Client: My target is LYR motif-containing protein 2, from flowering plants: MVVSFDLQDFIIRARVLKLYRQALRTARRAPPHARAELRQTIRQEIENNRNCNDRQRVRFLISEGLQRLKGLNEMFDMQGHS

My starting minibinder has 81 residues: SKAEIAMLEKRKARYKQQIKEGTKAAKEEIKRLEASGGKDAKRLIEGVNVENALNVIILILYIAVVQKALEKAEAAEAAAQ

Structure prediction before any mutation:
């Protein structure tokens, strides 16, 4: 069964927002003087590409990105508890 | 230790180089797609840009992980001097 265009767009947008939010949350774990630049870079990259029409590629990249962010947070955890 | 600091600096440099190489490869692929004139070129170019953007985001976060570890190692080395 083919999912409607509006529902597919909603699911993709929700997942992009999740990826974006988790990347920004992970950036908070950076050294304080680097945080603003990291957040700005992350926002700019997502904004520059939010209208991509290659939806299948975007779905794949979101899944990989969320998994890689999980690994990044585990690496921060291994550096110590704070 | 000085050995830990050197290892961390090398790792940070490797991630920075990966960003440069990946961005260069993405720009070269975009030029090829533009020159091809294919009917899907615009969509494929947008996909290449998204892929590079996500890779850049992940690599700058890896650099942040390494930078935090580097600053801790540098502080410990300075305290030992």
């Amino acid at each position: 069964m083919v999912v409607s265009f509006d529902l597919q767009d909603f699911i993709i947008r929700a997942r992009v927002l999740k990826l974006y939010r988790q990347a920004l949350r992970t950036a908070r774990r950076a050294p304080p003087h680097a945080r603003a630049e990291l957040r700005q870079t992350i926002r700019q990259e997502i904004e520059n590409n939010r209208n991509c029409n290659d939806r299948q590629r975007v779905r794949f990249l979101i899944s990989e990105g969320l998994q890689r962010l999980k690994g990044l947070n585990e690496m921060f955890d291994m550096q110590g508890h704070s | 230790s000085k050995a830990e600091i050197a290892m961390l600096e090398k790792r940070k440099a490797r991630y920075k180089q990966q960003i440069k190489e990946g961005t260069k490869a993405a720009k070269e692929e975009i030029k090829r797609l533009e020159a091809s004139g294919g009917k899907d070129a615009k969509r494929l170019i947008e996909g290449v840009n998204v892929e590079n953007a996500l890779n850049v985001i992940i690599l700058i976060l890896y650099i942040a992980v390494v930078q935090k570890a580097l600053e801790k190692a540098e502080a410990a080395e300075a305290a030992a001097q």

Where does it sit?

Consultant: Its second helix lies along a largely hydrophobic helical surface that includes the target's Ile42, Leu61, Leu69 and Leu72. Target Asp54 and Arg57 offer charges at one end, and a loop carrying Ala30 and Pro31 marks the other. All structures and outcomes here are computed predictions, not measurements.

Client: Binder Ile57 rests against target Ile42, Glu45 and Ile46. Is Ile57Trp likely to reinforce the interaction?

Consultant: No, it likely undermines it severely. No reliable binding pose emerges, perhaps because the indole is too bulky for this spot.

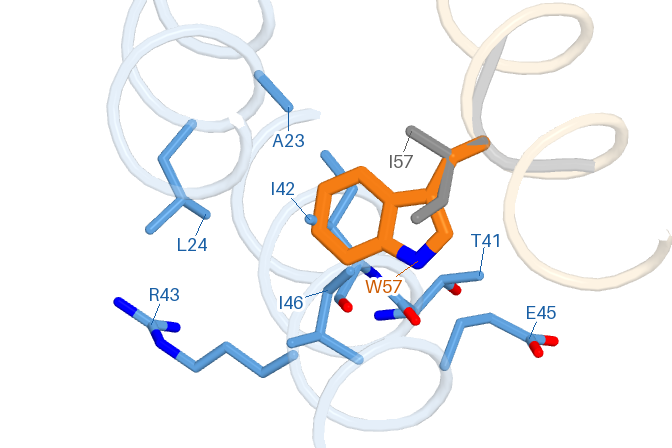
Ile57Trp overlaid on the baseline pose, with the old side chain gray, the new one orange, and target residues including Ile42, Glu45 and Ile46 blue. Here and below, any dashes link polar atoms that lie close in one sampled model; the discussion ignores those that don't recur across predictions.

Client: Binder Glu46 touches target Cys52 and hydrogen-bonds to Asn53's backbone, while binder Ile58 meets target Arg68, Leu69 and Leu72. Would Glu46Ala with Ile58Lys be preferred?

Consultant: No, the baseline is predicted to bind far better, and the mutant cannot be placed confidently. A lost hydrogen bond or a charge among leucines could each be responsible.

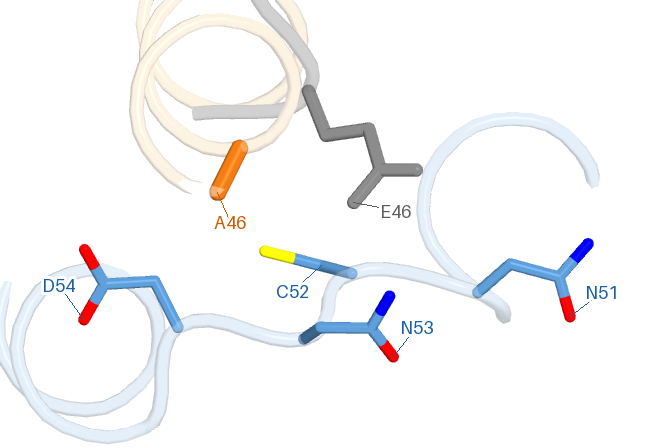
Glu46Ala beside target Cys52, Asn53 and Asp54.

Client: Binder Ala53 leans on target Glu45. Does Ala53Gly favour or disfavour binding?

Consultant: It favours predicted binding and joins the baseline. Glycine only grazes target Glu45 and Asn49. Losing the methyl may let the helices settle together, although glycine usually costs helix stability.

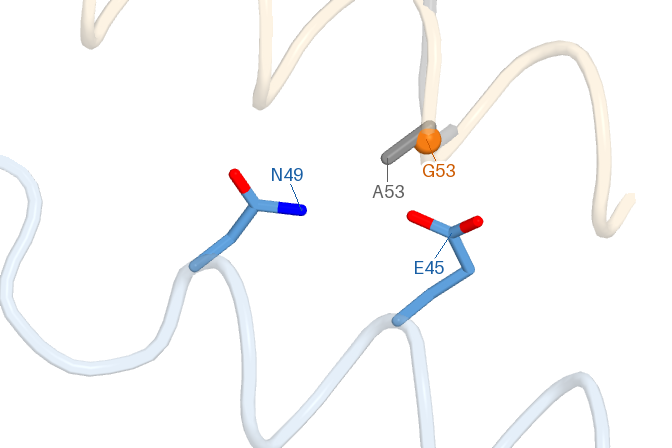
Ala53Gly near target Glu45 and Asn49.

Client: Binder Gly47 brushes target Cys52, Asp54 and Arg57. Does Gly47Asn bind more tightly or more loosely?

Consultant: Far more loosely in the prediction, with no dependable pose. There is probably little room for a side chain here.

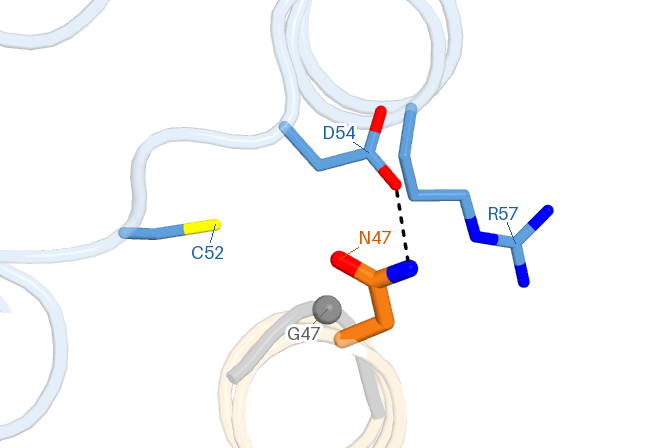
Gly47Asn facing target Cys52, Asp54 and Arg57.

Client: Binder Lys42 has no lasting target contact. Weaker or stronger with Lys42Glu?

Consultant: Weaker, as modelled. Glutamate also lacks steady contact, and a distant hydrogen bond from binder Glu71 to target His33 disappears. The local contacts don't explain this.

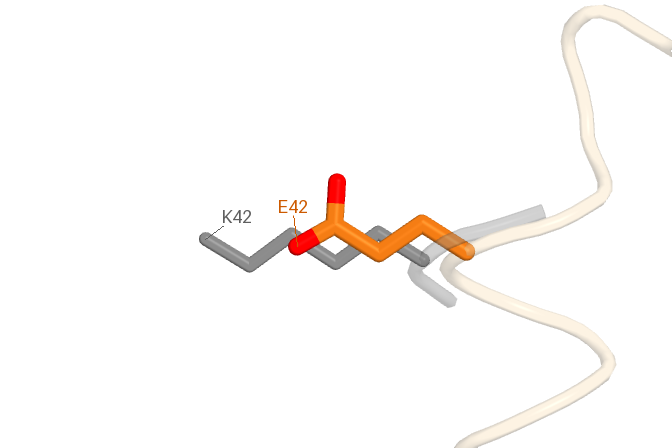
Lys42Glu, with no target residue close enough to draw.

Client: Binder Ile60 sits against target Leu38 and Thr41. Would Ile60Asn hold on more firmly?

Consultant: Yes, a firmer hold is predicted, and it enters the baseline. Asparagine hardly reaches those residues, so the contacts leave the gain unexplained.

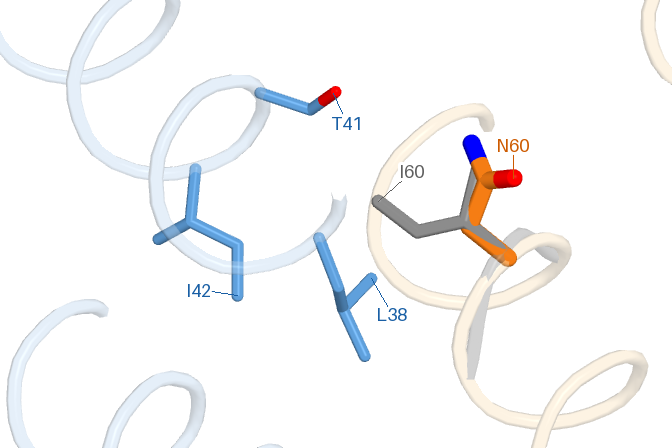
Ile60Asn beside target Leu38, Thr41 and Ile42.

Client: Binder Ala64 nestles against target Ala30. Is Ala64Arg likely to reinforce the interaction?

Consultant: No, it likely undermines it badly, leaving no convincing pose. Arginine probably crowds the target loop where a methyl fits.

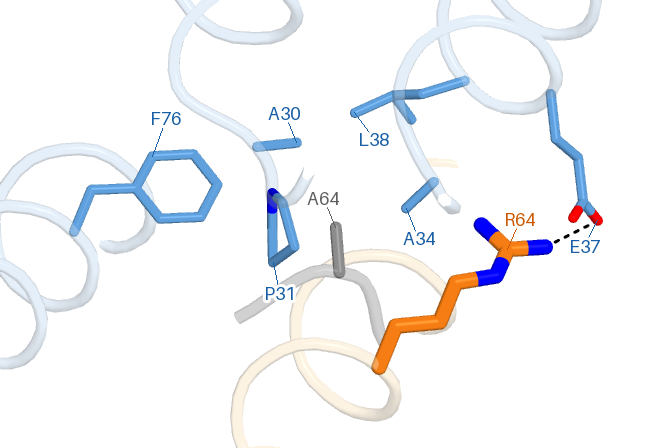
Ala64Arg near target Ala30, Pro31 and Glu37.

Client: Binder Val48 just reaches target Arg57. Would Val48Asp be preferred over the baseline?

Consultant: No, the baseline is expected to bind far better. Despite the opposite charges, the mutant's placement is uncertain. Aspartate's poor helix-forming tendency may contribute.

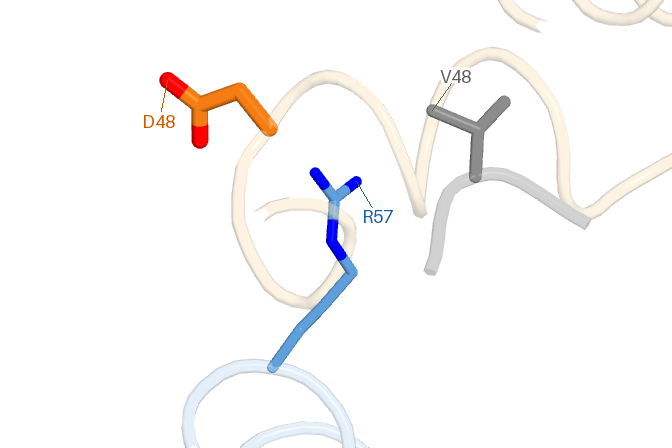
Val48Asp overlaid on the baseline pose beside target Arg57.

Client: Binder Glu51 forms a salt bridge with target Arg57 and touches target Leu61. Does Glu51His favour binding?

Consultant: It disfavours predicted binding. Histidine keeps the Leu61 contact but loses the bridge, the likely cause. Binder Val50 gains a backbone hydrogen bond to target Asn49, while binder Leu54 loses its contact with target Leu19, and binder Lys72 its hydrogen bond to target Ser82.

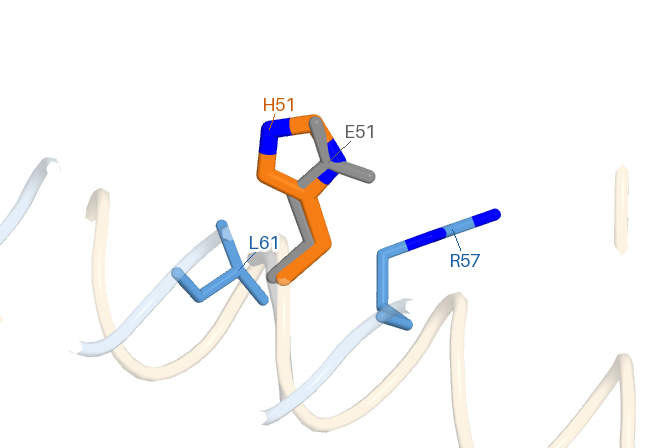
Glu51His beside target Arg57 and Leu61.

Client: Back at binder Gly47, which skims target Cys52, Asp54 and Arg57, is Gly47Trp tighter or looser?

Consultant: Much looser by prediction, without a trustworthy pose. Together with asparagine, this suggests the close approach needs glycine's small size.

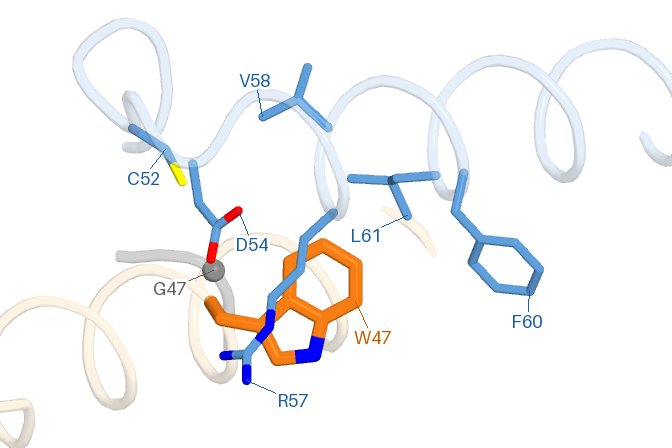
Gly47Trp among target Cys52, Asp54, Arg57 and Leu61.

Client: Binder Asn55 grazes target Arg68. Weaker or stronger with Asn55Gln?

Consultant: Neither, as computed, so the baseline stands. The longer glutamine hydrogen-bonds to Arg68, but competition with water may cancel the benefit.

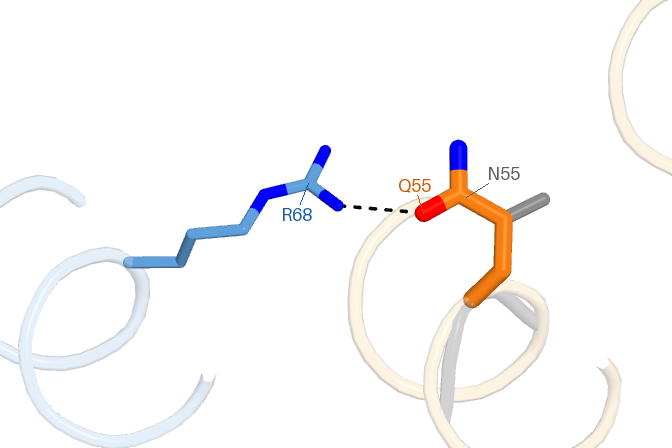
Asn55Gln next to target Arg68.

Client: Given binder Val48's faint contact with target Arg57, would Val48Arg hold more firmly?

Consultant: No, the predicted hold is about the same, and valine stays. The two arginines sit close, and binder Lys72 loses its hydrogen bonding to target Ser82. Arginine's flexibility and suitability for helices may offset the repulsion.

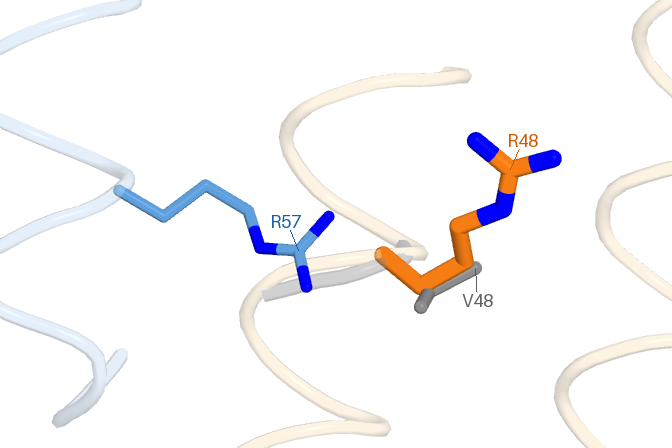
Val48Arg near target Arg57.

Client: Binder Asn49 lightly touches the target's own Asn49. Is Asn49His likely to reinforce the interaction?

Consultant: No, it likely leaves it as is, and isn't kept. Histidine makes the same glancing contact, suggesting this side chain contributes little.

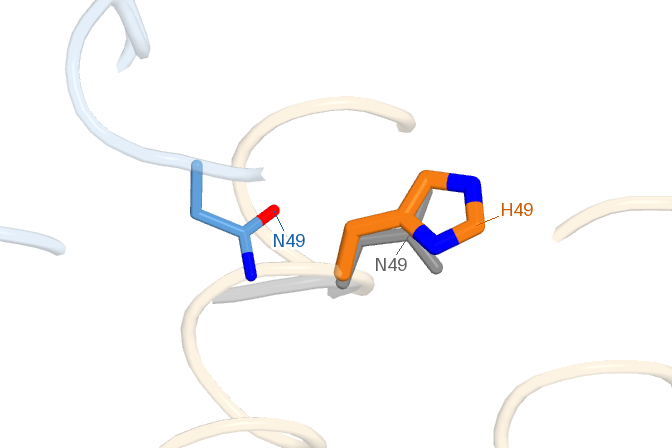
Binder Asn49His opposite target Asn49.

Client: Binder Leu61 fits among target Thr26, Ala27, Leu38 and Leu72. Would Leu61Phe be preferred?

Consultant: No, predicted binding is far better for the baseline. The mutant has no credible pose. This pocket seems to select for shape as well as hydrophobicity, and a rigid ring may not fit.

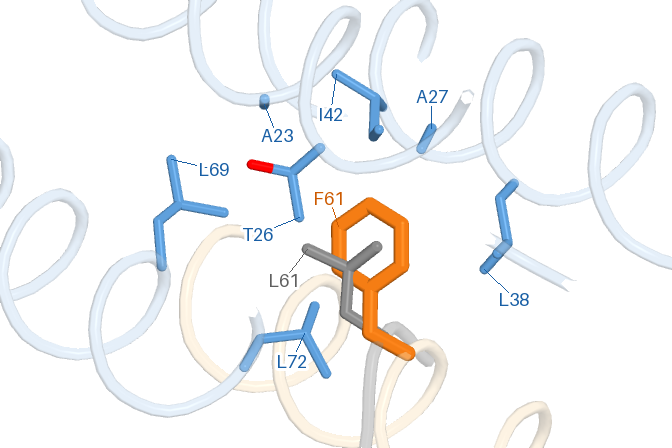
Leu61Phe among target Thr26, Ala27, Leu38 and Leu72.

Client: Binder Arg43 lies against target Asn53 and forms a salt bridge with target Asp54. How does Arg43Ile affect binding?

Consultant: It strongly disfavours modelled binding, and the pose becomes unreliable. Isoleucine cannot pair with the aspartate, so an anchor is probably lost.

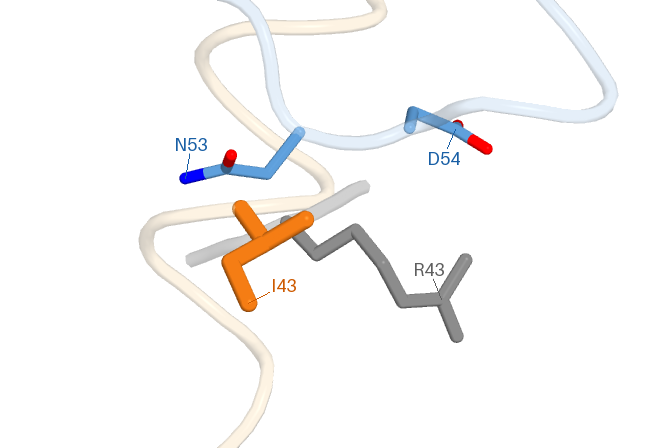
Arg43Ile overlaid on the baseline pose near target Asn53 and Asp54.

Client: With binder Ala64 against target Ala30, does Ala64Tyr bind more tightly or more loosely?

Consultant: Far more loosely, the prediction says, with no clear placement. Tyrosine is neutral yet fares like arginine, which points to bulk.

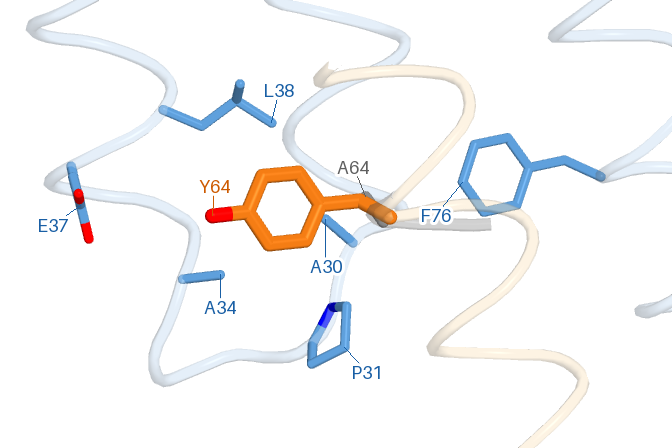
Ala64Tyr near target Ala30, Pro31 and Phe76.

Client: Binder Asn55 brushes target Arg68, and binder Ala64 meets target Ala30. Weaker or stronger with Asn55Val plus Ala64Leu?

Consultant: Much weaker, as predicted, and no reliable pose appears. Crowding by leucine would match the other mutants at 64, but valine's share cannot be separated.

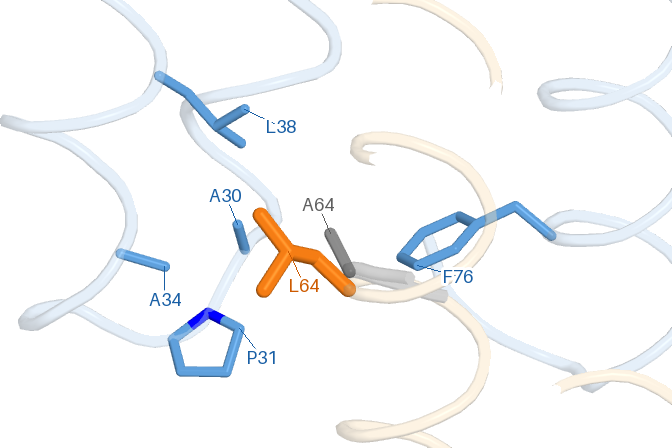
Ala64Leu near target Ala30, Pro31 and Leu38.

Client: Binder Val50 contacts target Asn49, Cys52 and Leu61. Binder Glu71 touches target Pro31 and hydrogen-bonds to target His33. Would Val50Phe with Glu71Asp hold more firmly?

Consultant: Yes, the modelled hold is firmer, and both are kept. Phenylalanine retains valine's partners and adds target Val16 and Val58. Aspartate leaves Pro31 and rests against His33, keeping the hydrogen bond. Binder Asn49 gains a backbone hydrogen bond to target Asn49, and binder Leu61 and Gln67 pick up target Ala23 and His33, respectively. The ring may fill spare hydrophobic space, but neither mutation can be credited alone.

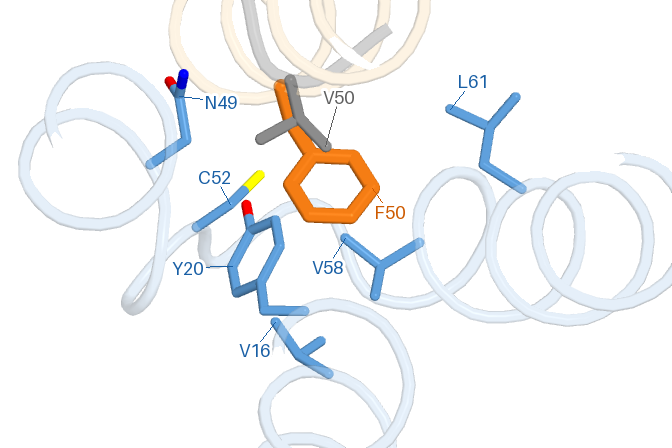
Val50Phe among target Val16, Asn49, Cys52, Val58 and Leu61.

Client: Which design is best overall?

Consultant: The one carrying Val50Phe, Ala53Gly, Ile60Asn and Glu71Asp, predicted to bind far better than the start: SKAEIAMLEKRKARYKQQIKEGTKAAKEEIKRLEASGGKDAKRLIEGVNFENGLNVIILNLYIAVVQKALDKAEAAEAAAQ

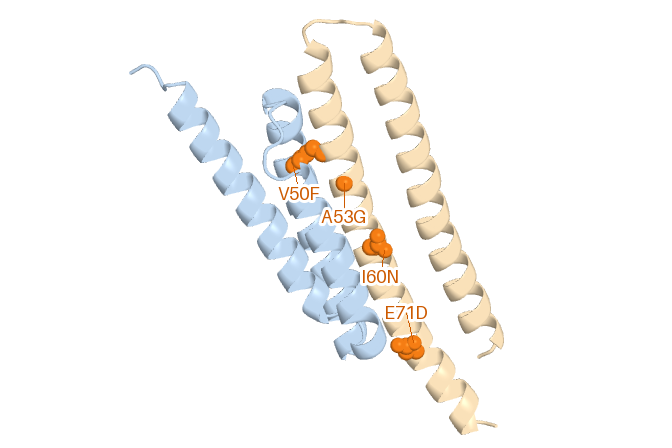
The final complex, with the target pale blue, the binder pale orange and side chains that differ from the start as orange spheres.

Client: What does this target want from a binder?

Consultant: The predictions favour a helix with closely fitted hydrophobic side chains in the middle. Binder Ile57, Ile58 and Leu61 form that core, with Leu54, Tyr62 and Val65 also in contact. At one end, they favour a positive residue at binder 43 and a negative one at 51, pairing with target Asp54 and Arg57.

They also favour small residues where the binder comes close: glycine at 47 and 53, and alanine at 64. Asparagine is preferred to isoleucine at 60, and binder Phe50 and Asp71 are favoured as a pair.

Avoid tryptophan at binder 57, phenylalanine at 61, added bulk at 47 or 64, acidic residues at 42 or 48, and probably a charge at 58. Extra polar contacts at the rim, such as glutamine's hydrogen bond from 55, are expected to add little compared with preserving the core's fit and the salt bridges.